# Changing a minibinder against an Actinomadura STAS domain-containing protein

Target sequence: MMGRDRADPTAAVRNGVRTVGRDTRGDSHGSGSMAGLRLEPLSQNTGLAVSGQIDVRSRDLWESALERLADAGPPEIRLELAELETVDAGGAAALVAAADRLDGGGRVVLCDPPRALCRILQVLWPDATGIEVWGQ

Starting binder sequence: SDEEREIFERAKNTDDPEEAADLYIELFRRLFPGYSEEVQRSFLESLADLVNPEKKESILAALRKKIQ

Predicted structure:
Amino acid sequence: MMGRDRADPTAAVRNGVRTVGRDTRGDSHGSGSMAGLRLEPLSQNTGLAVSGQIDVRSRDLWESALERLADAGPPEIRLELAELETVDAGGAAALVAAADRLDGGGRVVLCDPPRALCRILQVLWPDATGIEVWGQ
Amino acid sequence: SDEEREIFERAKNTDDPEEAADLYIELFRRLFPGYSEEVQRSFLESLADLVNPEKKESILAALRKKIQ
């Protein structure tokens, strides 16, 4: 069980998570504005399909998307991770922060996460609560 | 595993930034066998950011020397 650490809820509070980071026109800008991460809203805005890389270049996109979902206060944030290629400790921290922001009123569900993400969570946040892994 | 968690806890609690950097590099190798140096740098920098803020800059300095 993860201890209760509060997430910082400074993200924009708009209900705009439906298309956050999914803008496919942006991933071929030539200026690298997408940073290799794609986020597509799941149906009914219940979560995100995630592909590419979560690292320092994509950190702001990732954190903002999770913050918007958590701010909505849903009973479940579902993340489809089968196409996620890489994740770093900061990316995992954002998941923990999202679960903390739900504060027991909901859960973050990781569907088909890369093994590295599960190991990061087990090592760095062994007492984390509010995060469930499906499809291992 | 218990070994990775022990490495992390020791790195988090040591007052020696060189020791912390060495332990975080070892932790990375155990978690991500075969990853590139760029992924290593990103992970280690994000990890130092999460650790005790008072030690962050000294640990980052030690990490930069060890991973270029």

All structures and binding outcomes here are computed predictions, not measurements.

## R to K at position 30

Under this change, predicted affinity holds steady. In helix 2, R30 grazes target R119, while K30 makes a backbone hydrogen bond to it. Both carry a positive charge, which may explain the tie. The starting design remains the baseline.

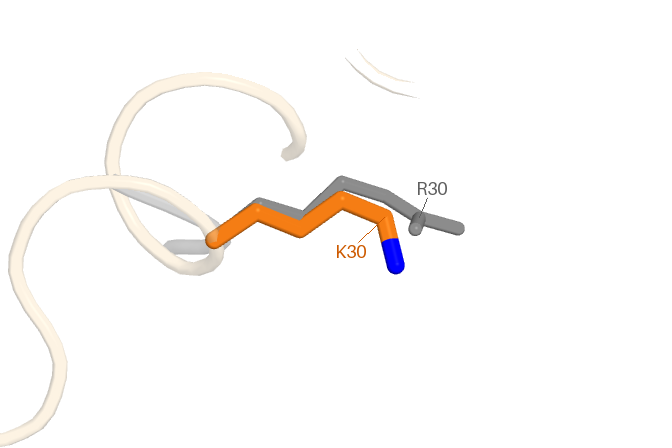
R to K at position 30, old side chain gray and new orange, with no target residue (otherwise blue) near enough to draw. Throughout, dashed lines are the polar contacts of just the one model drawn; the text goes by what most predictions agree on, which may be fewer bonds.

## E to D at position 4, F to Y at position 8

With these changes, the binder is expected to bind much as before. In helix 1, the shorter D4 loses E4's salt bridge to target R119, while Y8 preserves aromatic packing against target V123 and L124. Neither is kept.

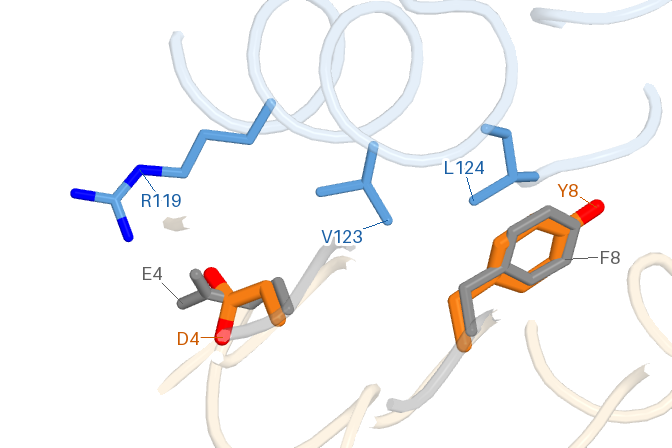
The changes to D4 and Y8, with target R119, V123 and L124.

## Y to D at position 35, L to E at position 47

The predicted consequence for complex formation is a loss. Loop residue Y35 lies against target T86, and L47 in helix 3 against target L124; afterward, the binder cannot be placed reliably. A charge beside nonpolar L124 may be costly, though the two effects cannot be separated. Both are dropped.

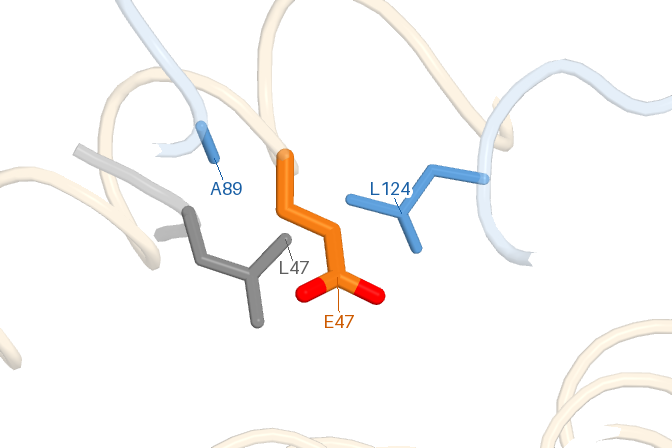
L to E at position 47, with target A89 and L124.

## F to Q at position 32

Under this change, predicted affinity rises sharply. Loop residue F32 rests on target A116 and I120. Q32 keeps the A116 contact and hydrogen-bonds to the target's V87 backbone, which a phenyl ring cannot do and which probably explains the gain. Binder L31 also reaches target I120, while binder L27 leaves target V123. Q32 enters the baseline.

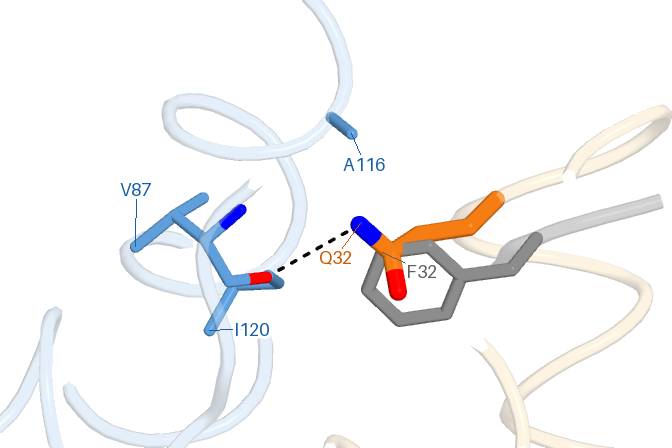
F to Q at position 32, with target V87, A116 and I120.

## E to D at position 4, A to V at position 48

With this pair, the binder is predicted to bind more avidly. D4 gives up the salt bridge to target R119 and only brushes target V123, against which binder L27 packs again. Position 48, in helix 3, has no stable target contact either way. The contacts leave the gain unexplained. Both changes carry forward.

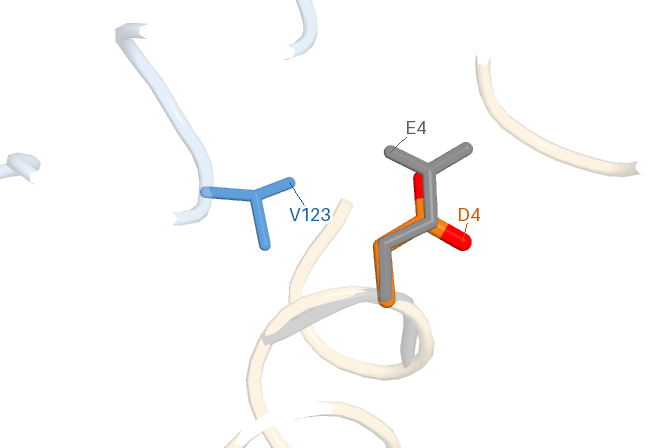
E to D at position 4 near target V123, with the old binder overlaid on the new pose.

## V to A at position 39

The computed consequence for binding is a gain. V39 in helix 3 skims target T86; A39 makes no lasting contact. The binder shifts, its S42 hydrogen-bonding to the target's V56 backbone and its S46 settling against target A89. The smaller side chain may let the helix seat better. A39 joins the baseline.

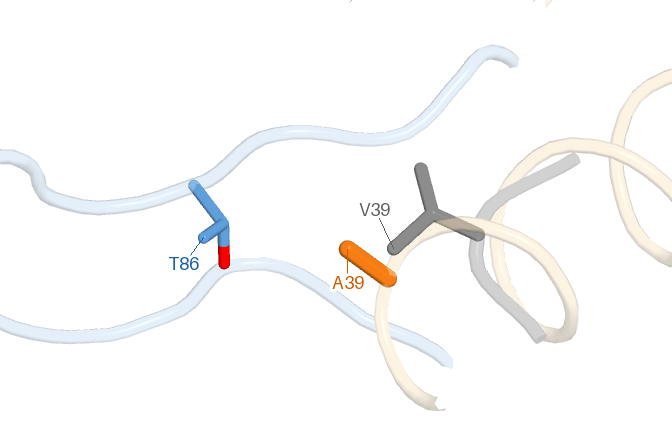
V to A at position 39, with target T86.

## L to A at position 27

Under this change, predicted affinity falls steeply. L27 in helix 2 only grazes target V123, yet A27 leaves no dependable pose. So light a contact hardly explains this; leucine may instead support the binder's own fold. L27 stays.

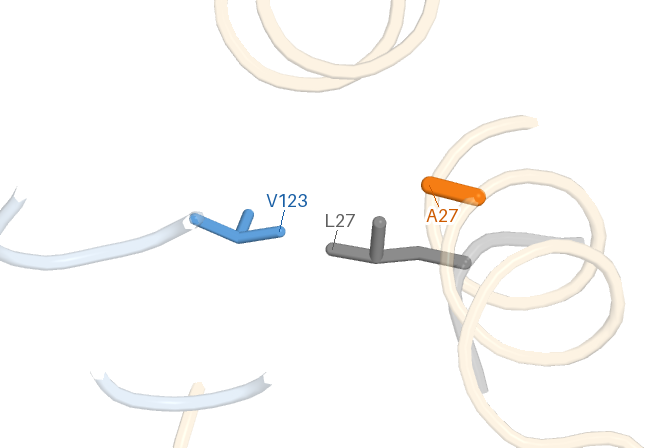
L to A at position 27, with target V123.

## F to H at position 43, L to F at position 50

With these helix 3 changes, modelled binding is far weaker. F43 touches target D88, A89 and I120, whereas the more polar H43 retains only D88. F50 keeps target A93 but trades W125 for G90. The binder moves, and its S42 and S46 lose hydrogen bonds. Either change could be responsible, and neither is kept.

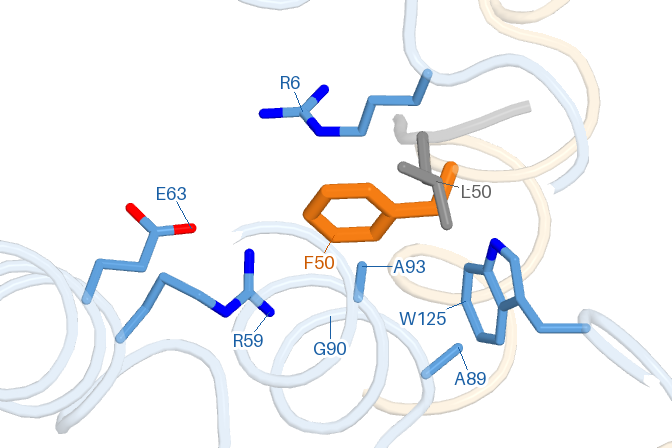
L to F at position 50, with target residues including A89, G90, A93 and W125.

## L to I at position 50

This step makes little predicted difference to complex formation. In a shifted pose, I50 exchanges target A93 for A89 but still meets W125, suggesting that either aliphatic side chain suits this patch. The baseline keeps L50.

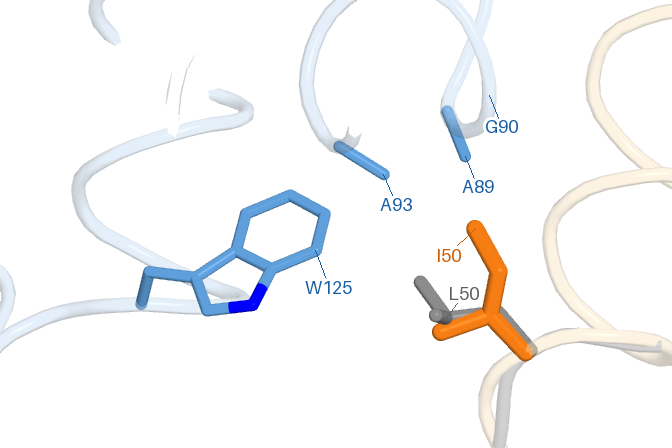
L to I at position 50 near target A89, G90, A93 and W125, with the old binder overlaid on the new pose.

## S to I at position 46

Under this change, computed affinity drops sharply. S46 hydrogen-bonds to the target backbone at A89 and G90; I46, bulkier and lacking a hydroxyl, merely rests against G90. The binder shifts, losing contacts at L31, S42 and F43. The site apparently needs a small polar residue, and S46 stays.

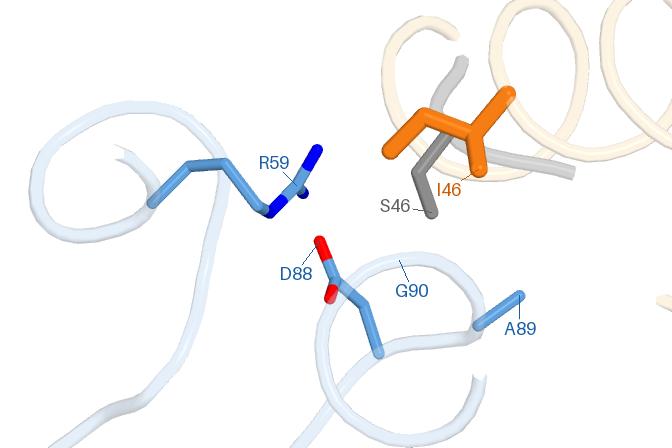
S to I at position 46, with target R59, D88, A89 and G90.

## R to D at position 30

With this charge reversal, the binder is expected to bind less avidly. D30 loses R30's slight touch on target R119. As the pose moves, R119 gains binder D4, L27 and F28 but loses its packing with L31, and binder R5 releases target V123. These losses seem to outweigh the gains. R30 stays.

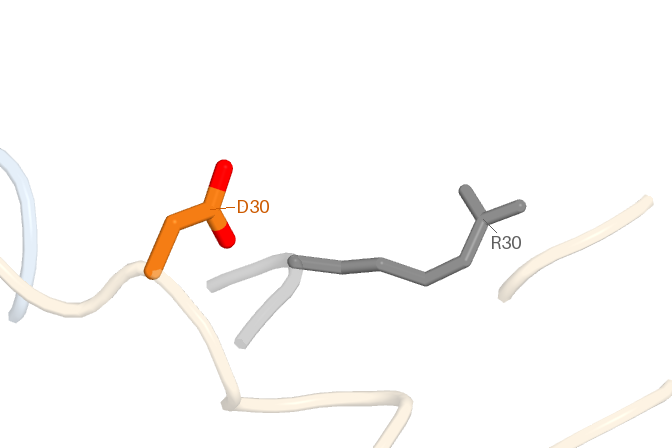
R to D at position 30, with the old binder overlaid on the new pose and no target residue in range.

## S to M at position 46, L to M at position 50

The predicted consequence is a large loss of binding. M46 replaces serine's hydrogen bonds with glancing contacts, and M50 holds target W125 but not A93. The displaced binder gains contacts through R5 and Q32 but loses S42's hydrogen bonds. Bulk at position 46 is again a plausible cause, though not isolated here. Both are dropped.

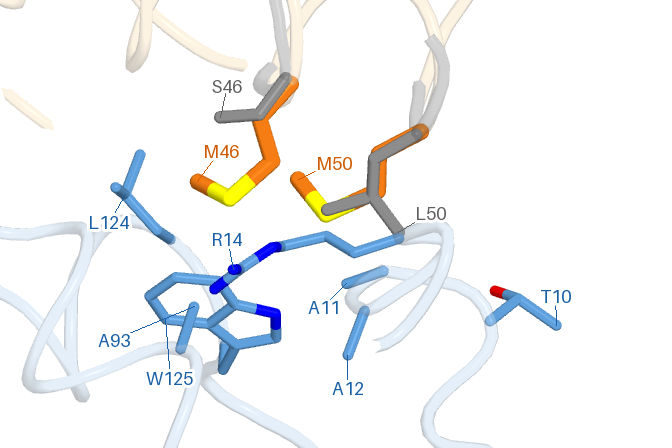
The changes to M46 and M50 near target residues including A93, L124 and W125, with the old binder overlaid on the new pose.

## F to Y at position 43

Under this change, modelled affinity goes far down. Y43 keeps target D88 and I120 but swaps A89 for V87, and binder S42 loses its bonds to target V56 and D88. The added hydroxyl probably fits poorly and displaces helix 3. F43 stays.

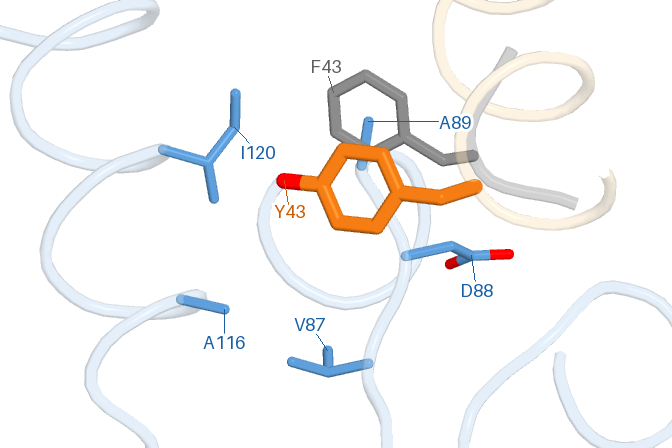
F to Y at position 43, with target V87, D88, A89, A116 and I120.

## L to N at position 31

With this helix 2 change, the binder is predicted to bind far less avidly. L31 lies against target R119 and I120 and makes a backbone hydrogen bond to R119; polar N31 keeps only the R119 packing. Binder Q32 and Y35 gain hydrogen bonds, but S42 loses its own. Nonpolar cover for I120 appears important, and L31 stays.

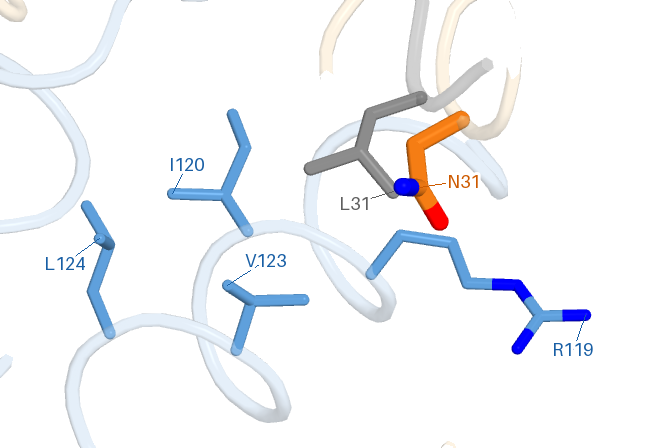
L to N at position 31, with target R119, I120, V123 and L124.

## S to P at position 58, K to E at position 65

Together these make no appreciable difference to predicted binding. The pose shifts, but neither helix 4 position engages the target steadily before or after, which likely explains the tolerance. The baseline stands.

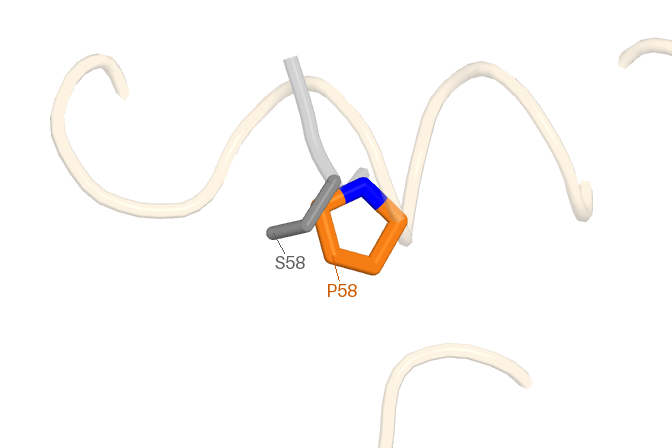
S to P at position 58, with no target residue in range.

## Y to A at position 35

Under this change, expected affinity holds steady. Y35 hydrogen-bonds to the target's E85 backbone and leans on T86 and A116; A35 gives up these contacts as the pose shifts. They seem dispensable, hinting that the earlier loss with D35 and E47 came from added charge or the removal of L47. The baseline keeps Y35.

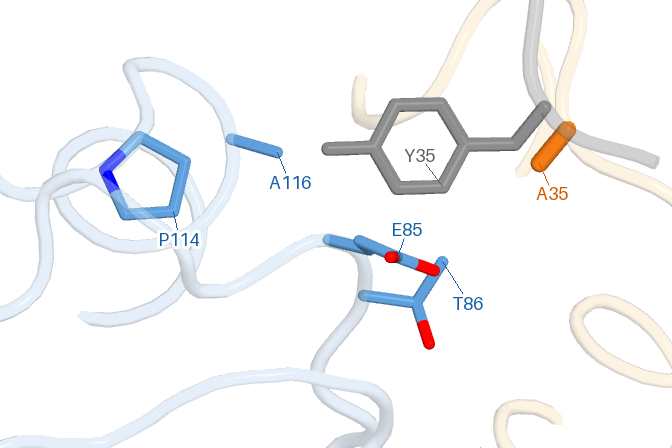
Y to A at position 35, with target E85, T86, P114 and A116.

## D to E at position 4, E to Y at position 45

With this pair, the binder is predicted to bind about as before. E4 restores the salt bridge to target R119, while position 45 in helix 3 makes no lasting contact in either form. The bridge again seems to add little. Neither is kept.

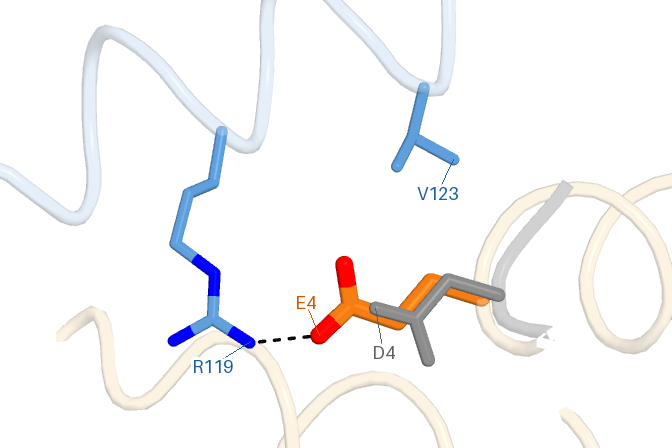
D to E at position 4, with target R119 and V123.

## The resulting design

The best design combines F to Q at position 32, E to D at position 4, A to V at position 48 and V to A at position 39. Its interface is confidently modelled, and its predicted binding is far better than the starting binder's.

Final sequence: SDEDREIFERAKNTDDPEEAADLYIELFRRLQPGYSEEAQRSFLESLVDLVNPEKKESILAALRKKIQ

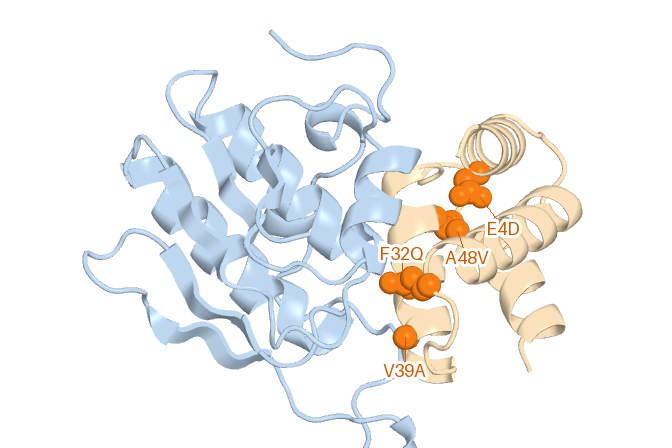
The final complex, target pale blue and binder pale orange, with changed side chains as orange spheres.

## What this target wants from a binder

The predictions favor nonpolar side chains along target A89, I120, V123, L124 and W125, supplied by binder F8, L31, F43, L47 and L50, with binder R5 also holding V123. They favor hydrogen bonds to the target backbone too: from binder Q32 to V87, S42 to V56, and S46 to A89 and G90. S42 also bonds to target D88. In the binder, a small residue at position 39 helps, and leucine at 27 matters despite little contact.

Binder position 50 tolerates isoleucine, while Y35's ring and the salt bridge from position 4 appear optional. The predictions argue against bulk at 46, polar rings at 43, a polar replacement at 31, and negative charge at 30 and possibly 47.